# A nanobody against a head-tail joining protein

Our starting design was a nanobody of 121 residues, modelled with all three CDR loops and part of its framework resting against the target, a head-tail joining protein.

Starting nanobody: QVQLVESGGGLVQAGGSLRLSCAASGFSLSFFSVHWYRQAPGKEREWVAAITGGGSSTHYADSVKGRFTISRDNAKNTVYLQMNSLKPEDTAVYYCNVKARGDELESYDYWGQGTQVTVSS

Target: MKKAKFFRFTASYVSDGKRVKEDYLVEASCYTEAEANATREMEGREGLAISNIRPVSYHDIAGSDGDIYYEVRADFVTLDERNGAERRAAARVLMLASSVADAVSAHEEYMRGTLSDYELLAVKKTKFIDVFVY

Predicted starting complex, target first:
């Protein structure tokens, strides 16, 4: 099985008499699956329209406490043992947390589980309301 | 193996309250959305409420809006449905549901076996 793919999408629907738009992520292998998965997850919403479906690249989605998704950018750092040169691989992790500080702490715990050296580059709040993973 | 187990149902008088639980085993509910459905005798199963994987978005059927609250506790791997101001019309078997990915030939959601809620007048 290949690495999981994610698509962003916008859900537009009526809530309390007003049209709202919300951005989400959904796991899917292609546009058609992303639209189908998004539609099934948005069951019950009045006047539902799904739009702005496009792929996004996240290394992982993690965290367990909080209601805000933060994009954490970091480089994984390894050393070439033959010459000591640093090798860097950029990654973005989407981290569920309560604050920027909590996102940093959660990312530290996440990296401890991977046993990888890394350099944290940036943390920013995203507008994603939530994610659908399978 | 993946399993969803509902609990917390029972007999209650109209105007009363119950809290249903949906506990998952064999996988983590983190980042999975959870839906509640109900089915009354002789009727089709109907959607009741949903909570997204992170818990930041909740949605309710019009018939239960304002009375029911869905929530999740990822540390306990459990989703709850708090049902207040219960009416006889709420009598049904309540099922929790986790949506399956739709790319398999016979893909299907995960369902619990249900818990009975009976509201007497």
């Amino acid at each position: 099985m290949k690495k999981a793919k994610f698509f962003r999408f916008t859900a537009s629907y009526v809530s309390d008499g007003k049209r709202v738009k919300e951005d989400y992520l959904v796991e899917a292998s292609c546009y058609t699956e992303a639209e189908a998965n998004a539609t099934r997850e948005m069951e019950g919403r009045e006047g539902l329209a799904i739009s702005n479906i496009r792929p996004v690249s996240y290394h992982d989605i993690a965290g367990s406490d909080g209601d805000i998704y933060y994009e954490v950018r970091a480089d994984f750092v390894t050393l070439d043992e033959r010459n000591g040169a640093e090798r860097r691989a950029a990654a973005r992790v989407l981290m569920l947390a309560s604050s920027v500080a909590d996102a940093v702490s959660a990312h530290e715990e996440y990296m401890r589980g991977t046993l990888s050296d890394y350099e944290l580059l940036a943390v920013k709040k995203t507008k994603f309301i939530d994610v659908f993973v399978y | 193996q993946v399993q969803l187990v509902e609990s917390g149902g029972g007999l209650v008088q109209a105007g009363g309250s119950l809290r249903l639980s949906c506990a998952a085993s064999g996988f983590s509910l983190s980042f999975f959305s959870v839906h509640w459905y109900r089915q009354a005798p002789g009727k089709e199963r109907e959607w009741v409420a949903a909570i997204t994987g992170g818990g930041s978005s909740t949605h309710y059927a019009d018939s239960v809006k304002g009375r029911f609250t869905i929530s999740r506790d990822n540390a306990k791997n459990t989703v709850y449905l708090q049902m207040n101001s219960l009416k006889p019309e709420d009598t049904a078997v309540y099922y929790c549901n986790v949506k399956a990915r739709g790319d398999e030939l016979e893909s299907y959601d995960y369902w619990g076996q249900g818990t009975q809620v009976t509201v007497s007048s």

Residues are numbered sequentially along each chain, not by an antibody scheme. Every structure was predicted, and the effect of each replacement was inferred from computation rather than measured.

In CDR1, Phe31 and Phe32 lay on a hydrophobic surface formed by the target's Leu96, Val133 and Tyr134. The glycine-rich CDR2 gathered hydrogen bonds around target Asp130. CDR3 supplied salt bridges: Lys99 to target Glu43, Arg101 to target Glu27 and Glu33, and Asp109 to target Arg40. From the framework, Tyr37 and Trp47 also met target Glu43.

Each design was made from the best one so far, which we'll call the current lead.

## p.Phe31Tyr/p.Ser33Thr

We begin in CDR1, where Phe31 touched target Leu96 and Val133, and Ser33 hydrogen-bonded to target Glu41 and leaned on Phe132. This design ranked worse than the start and could not be placed with confidence. Even an extra hydroxyl or methyl group may have disturbed the fit, though we can't say which.

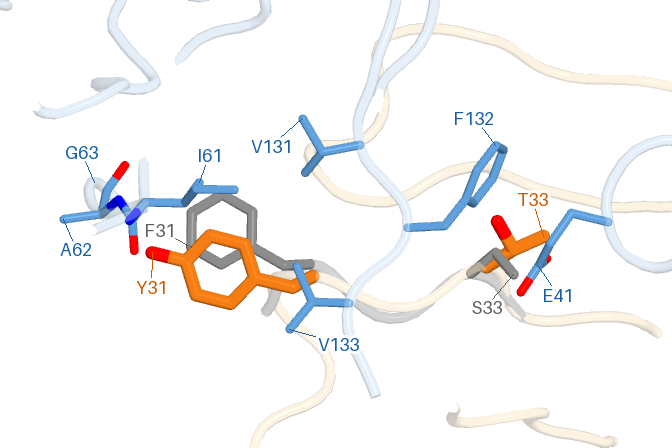
Here p.Phe31Tyr/p.Ser33Thr is laid onto the starting pose near target Glu41, Phe132 and Val133, with old side chains gray, new ones orange and target residues blue. Each close-up shows one of several predicted models, with close polar atoms joined by dashes; the description keeps to bonds found in a majority of the models.

## p.Phe31Leu/p.Gly55Glu

Phe31, on that same hydrophobic surface, became leucine, while Gly55, whose backbone bonded to target Asp130, became glutamate. The pair was predicted to be deleterious. No reliable pose emerged; a lost aromatic ring or an acid beside target Asp130 could have been responsible.

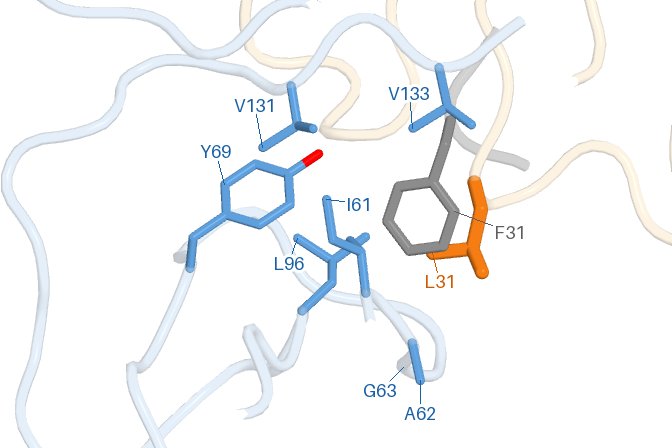
The p.Phe31Leu replacement is shown among target Ile61, Tyr69, Leu96 and Val133.

## p.Phe31Trp/p.Ser56Gly

Next, tryptophan took Phe31's place by target Leu96 and Val133, and glycine replaced Ser56, which had bonded to the backbone of target Ile129. Predicted affinity was higher, and this became the current lead.

Trp31 lay against target Ile61, Ala62 and Tyr69. The backbones of binder Gly56 and Ser57 now bonded to target Asp130, and that of Gly55 to target Tyr69, though a few contacts elsewhere were lost. The larger ring may have covered more hydrophobic surface, or glycine may have let CDR2 settle closer. Both replacements were carried forward.

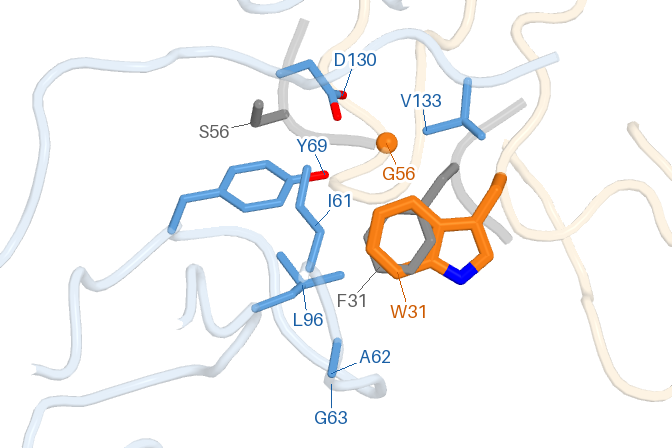
This view shows p.Phe31Trp/p.Ser56Gly with target Ile61, Ala62, Tyr69 and Asp130.

## p.Thr52Ile/p.Gly55Arg

In CDR2, Thr52 hydrogen-bonded to target Asp130 and touched Phe132, while Gly55's backbone bonded to target Tyr69 and Asp130. With isoleucine and arginine there, the design ranked far worse and had no dependable pose. Isoleucine lacks threonine's hydroxyl, so a lost hydrogen bond is one plausible cause.

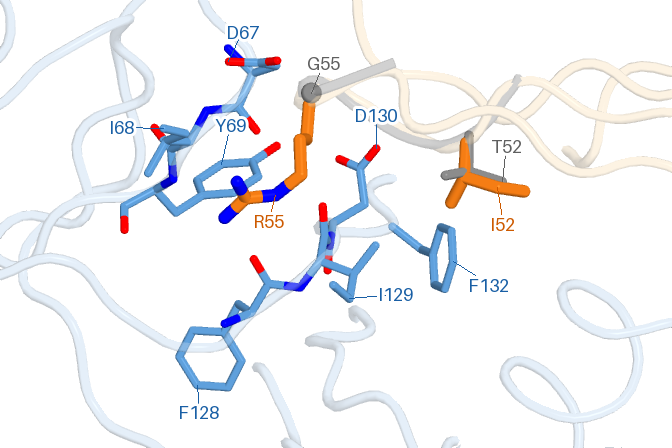
The lead's pose carries an overlay of p.Thr52Ile/p.Gly55Arg, near target Asp67, Tyr69, Asp130 and Phe132.

## p.Thr52Ile/p.Ala100Val

The same replacement of Thr52, beside target Asp130, was paired with valine at Ala100, whose backbone bonded to target Arg40. The result was predicted to be about neutral, so the lead stayed. However, the nanobody sat differently: Ile52 touched target Val77, and Val100 had no consistent partner. A similar rank therefore didn't show that the original interface tolerated isoleucine.

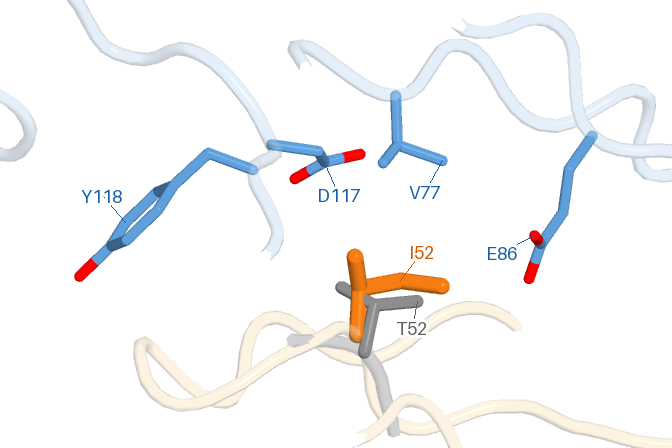
With the old binder laid onto the new pose, p.Thr52Ile appears near target Val77, Glu86 and Tyr118.

## p.Ser33Lys/p.Ser107Asn

Binder Ser33 bonded to target Glu41, whereas Ser107 in CDR3 only grazed target Arg40. Replacing them with lysine and asparagine was expected to reduce affinity sharply. The complex was left uncertain. Lysine near a glutamate sounds attractive, but there may have been room only for something as short as serine.

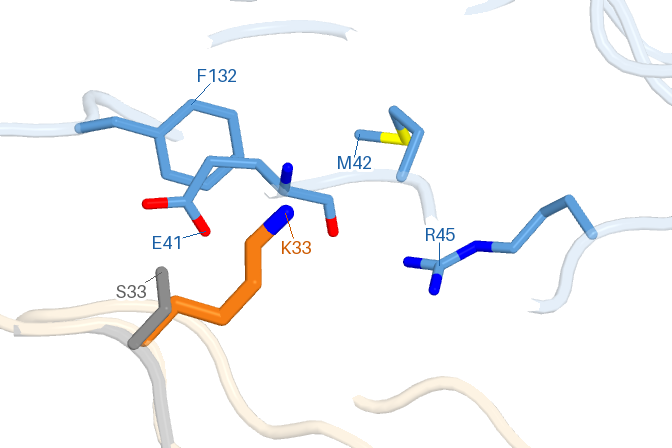
Here p.Ser33Lys is superimposed on the lead's pose beside target Glu41, Met42, Arg45 and Phe132.

## p.Thr52Lys/p.Gly53Ile

Back in CDR2, Thr52 held target Asp130, and Gly53 lightly brushed target Asp130, Val131 and Phe132. The design with lysine and isoleucine was expected to be a much weaker binder. It found no convincing placement, perhaps because two larger side chains crowded a close-fitting loop.

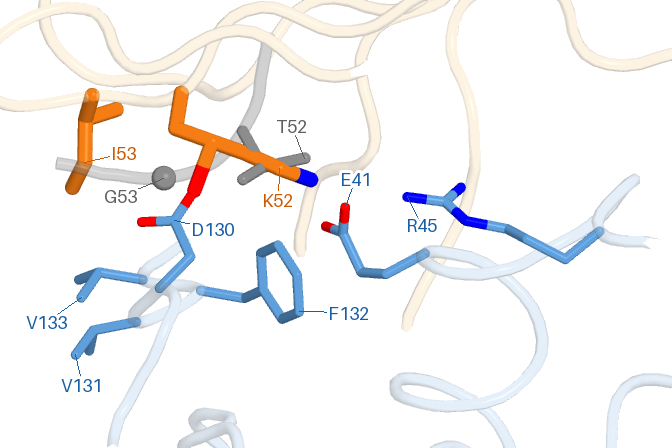
The p.Thr52Lys/p.Gly53Ile pair is drawn with target Glu41, Asp130, Val131 and Phe132.

## p.Gly53Tyr/p.Ser107Asp

Both binder residues here made only faint contact, Gly53 around target Val131 and Ser107 at target Arg40. Tyrosine and aspartate together were predicted to be strongly deleterious, with no trustworthy pose. A glycine that touches little may still matter, because it leaves space and permits unusual backbone angles.

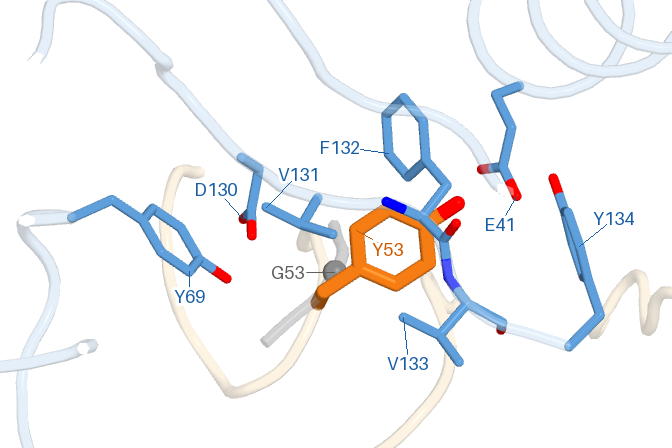
An overlay on the lead's pose shows p.Gly53Tyr by target Asp130, Val131, Phe132 and Val133.

## p.Gly53Gln/p.Ala100Pro

Gly53, skimming that same stretch, became glutamine, and Ala100, backbone-bonded to target Arg40, became proline. Predicted affinity was much lower, and the binding geometry was unresolved. Bulk at position 53 may again have interfered, although proline, which stiffens the backbone and lacks an amide hydrogen, could also have distorted CDR3.

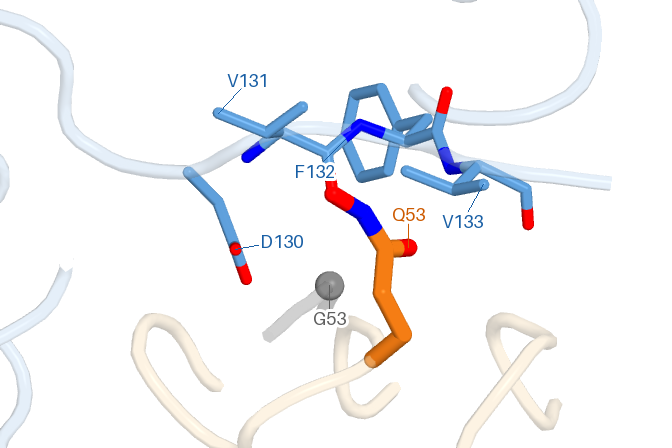
Target Asp130 through Val133 are shown alongside p.Gly53Gln.

## p.Ser33Arg/p.Gly55Leu

Arginine replaced Ser33, the partner of target Glu41, and leucine replaced Gly55, whose backbone met target Tyr69 and Asp130. This ranked far worse than the current lead. With no firm pose, we can only suspect that arginine was too long for its site or that leucine suited its polar neighbours poorly.

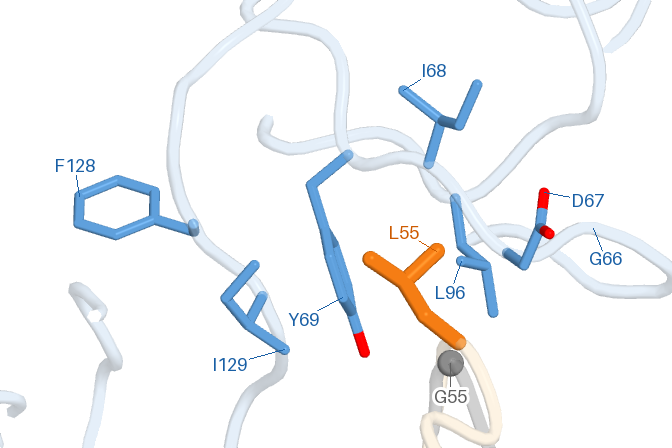
Here p.Gly55Leu is set onto the lead's pose near target Asp67, Tyr69 and Ile129.

## p.Lys99Arg/p.Arg101Glu

Now to CDR3. Lys99 formed a salt bridge with target Glu43 and contacted Arg40 and Glu41; Arg101 paired with target Glu33 and rested on Tyr134. Their replacement was expected to reduce affinity greatly, and no clear pose was obtained. Reversing the charge at 101 probably turned attraction into repulsion, though the bulkier residue at 99 may have contributed.

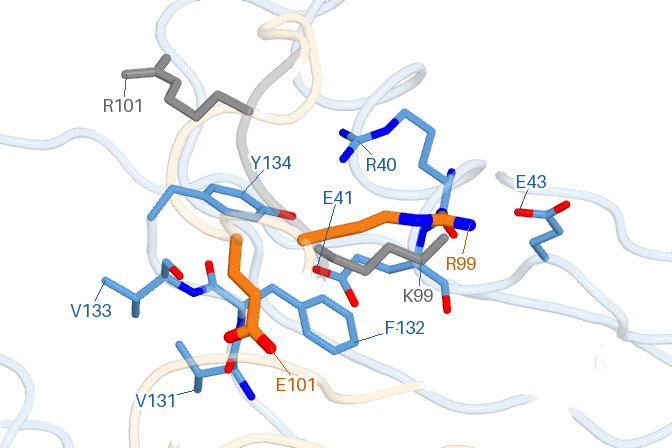
The p.Lys99Arg/p.Arg101Glu pair is overlaid on the lead's pose with target Arg40, Glu41, Glu43 and Tyr134.

## p.Thr52Asp/p.Gly53Glu

Two acids replaced binder Thr52 and Gly53, the first bonded to target Asp130 and the second just reaching it. A far weaker binder was predicted, without a reliable placement. Two negative charges next to the target's aspartate would plausibly repel it.

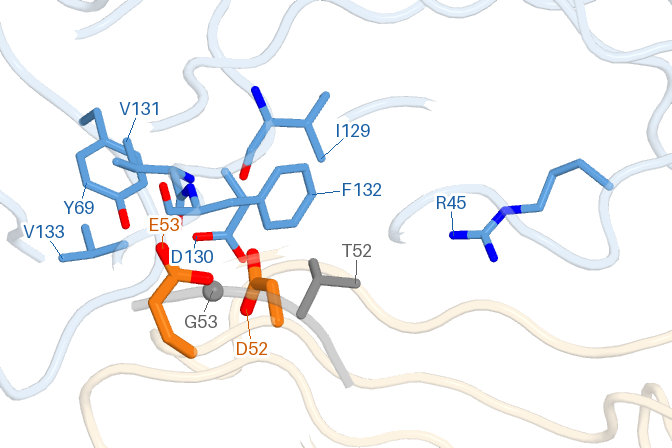
Target Arg45, Asp130 and Phe132 accompany p.Thr52Asp/p.Gly53Glu, laid onto the lead's pose.

## p.His35Tyr/p.Asp109Gly

Binder His35 made glancing contact with target Glu41 and Arg45, and binder Asp109 formed a salt bridge with target Arg40. Tyrosine and glycine here ranked much worse. The pose was uncertain, leaving crowding by the larger ring and loss of the charge pair as possible explanations.

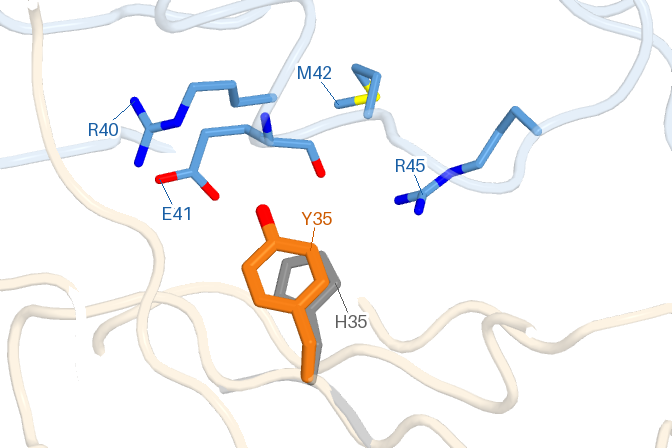
On the lead's pose, p.His35Tyr is shown near target Arg40, Glu41, Met42 and Arg45.

## p.Phe32Tyr/p.Gly55Arg

In the current lead, Phe32 only skimmed target Val133 and Tyr134, while Gly55 bonded through its backbone to target Tyr69 and Asp130. Tyrosine and arginine were expected to enhance affinity greatly, and this design took over as the lead.

Tyr32 rested on target Tyr134. Arg55 kept both backbone bonds, lay against target Asp67 and Asp130, and added hydrogen bonds to the backbones of target Asp67 and Ile129. Binder Trp31 gained contact with target Val131, although binder Gly54 and Gly56 lost their bonds to target Asp130.

A long, positive hydrogen-bond donor plausibly suited this acidic patch, but we can't separate its effect from Tyr32's. Recall that Arg55 had ranked far worse alongside Ile52: a pair's outcome needn't describe each member.

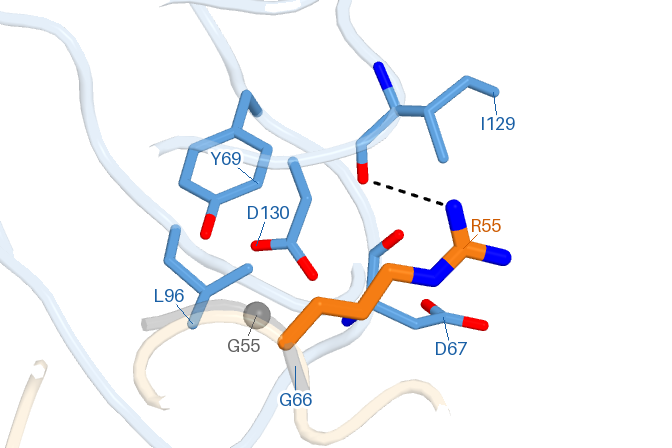
The p.Gly55Arg replacement is shown with target Asp67, Tyr69, Ile129 and Asp130.

## p.Gly54Glu/p.Asp103Lys

In this new lead, Gly54 lay at the fringe of target Tyr69, Leu96 and Asp130, and Asp103's backbone bonded to target Arg40. With glutamate and lysine, predicted affinity was far lower.

The pose shifted. Glu54 made backbone bonds to target Asp130 and Val131, but Lys103 had no stable contact, and binder Trp31 lost target Ile61, Ala62 and Tyr69. The new bonds may not have repaid that lost packing.

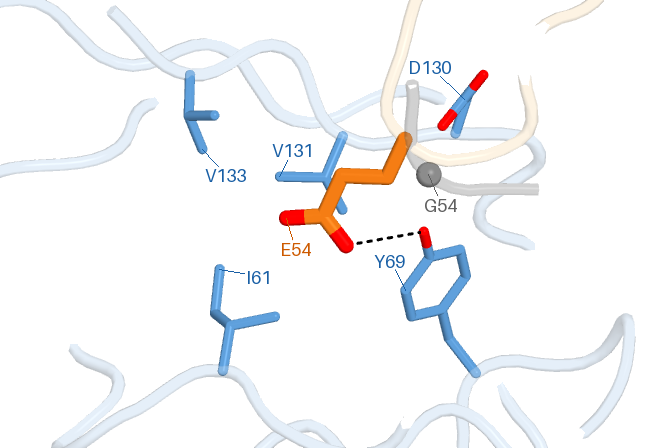
Here p.Gly54Glu appears among target Ile61, Tyr69, Asp130 and Val131.

## p.Trp31Met/p.Ser33Arg

The lead's Trp31 touched target Ile61, Ala62, Tyr69, Leu96, Val131 and Val133, and its Ser33 still bonded to target Glu41. Methionine and arginine were predicted to be highly deleterious. No pose was secure; methionine may have covered less surface, and arginine may have overfilled serine's place.

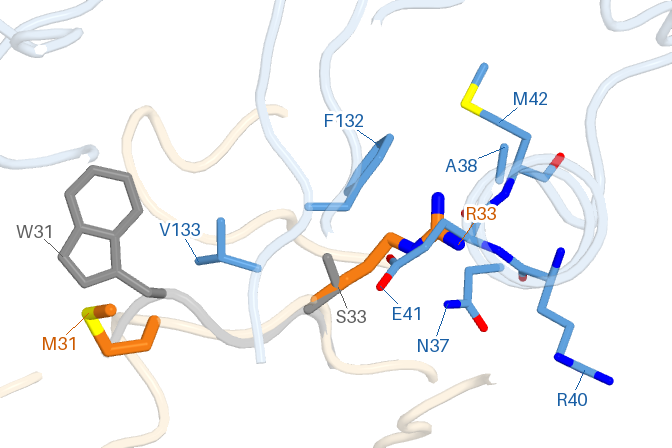
An overlay places p.Trp31Met/p.Ser33Arg on the lead's pose by target Asn37, Glu41, Phe132 and Val133.

## p.Ser33Glu/p.Arg55Val

Glutamate replaced Ser33, facing target Glu41, and valine replaced Arg55, which engaged target Asp67, Tyr69, Ile129 and Asp130. The design ranked far worse and lacked a well-defined pose. Glutamate probably set like charges together, while valine could not supply arginine's side-chain hydrogen bonds.

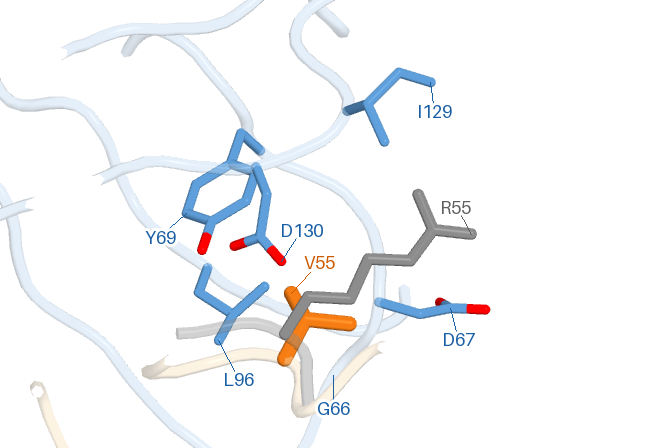
The p.Arg55Val replacement is laid onto the lead's pose near target Asp67, Tyr69, Ile129 and Asp130.

## The resulting design and what the target wants

The best design overall was p.Phe31Trp/p.Phe32Tyr/p.Gly55Arg/p.Ser56Gly. It ranked far better than the start, and its interface was predicted with confidence.

Final nanobody: QVQLVESGGGLVQAGGSLRLSCAASGFSLSWYSVHWYRQAPGKEREWVAAITGGRGSTHYADSVKGRFTISRDNAKNTVYLQMNSLKPEDTAVYYCNVKARGDELESYDYWGQGTQVTVSS

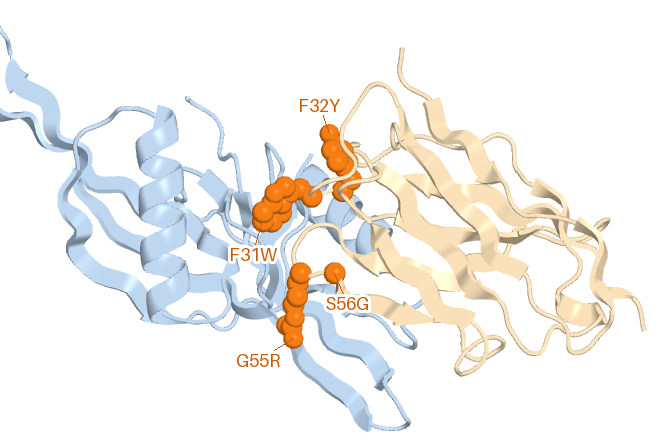
The whole final complex is shown with the target pale blue, the binder pale orange and side chains that differ from the start as orange spheres.

So what should we take away? In CDR1, the predictions favored large aromatics: Trp31 across the target's hydrophobic surface around Ile61, Tyr69 and Leu96, and Tyr32 on target Tyr134. In CDR2, they favored Thr52's hydroxyl at target Asp130, glycines at 53, 54 and 56, and Arg55 reaching toward target Asp67. They also favored keeping the small, polar Ser33 at target Glu41, and positive side chains at 99 and 101 opposite the target's glutamates. Framework Tyr37 and Trp47 contacted target Glu43 but were never varied.

The predictions disfavored designs with larger or charged residues at binder position 33, side chains at 53, acids in CDR2 near target Asp130, or a reversed charge at 101. Because replacements always came in pairs, each preference remains an inference, best supported at positions 33 and 53, where every alternative tried belonged to a design that ranked worse.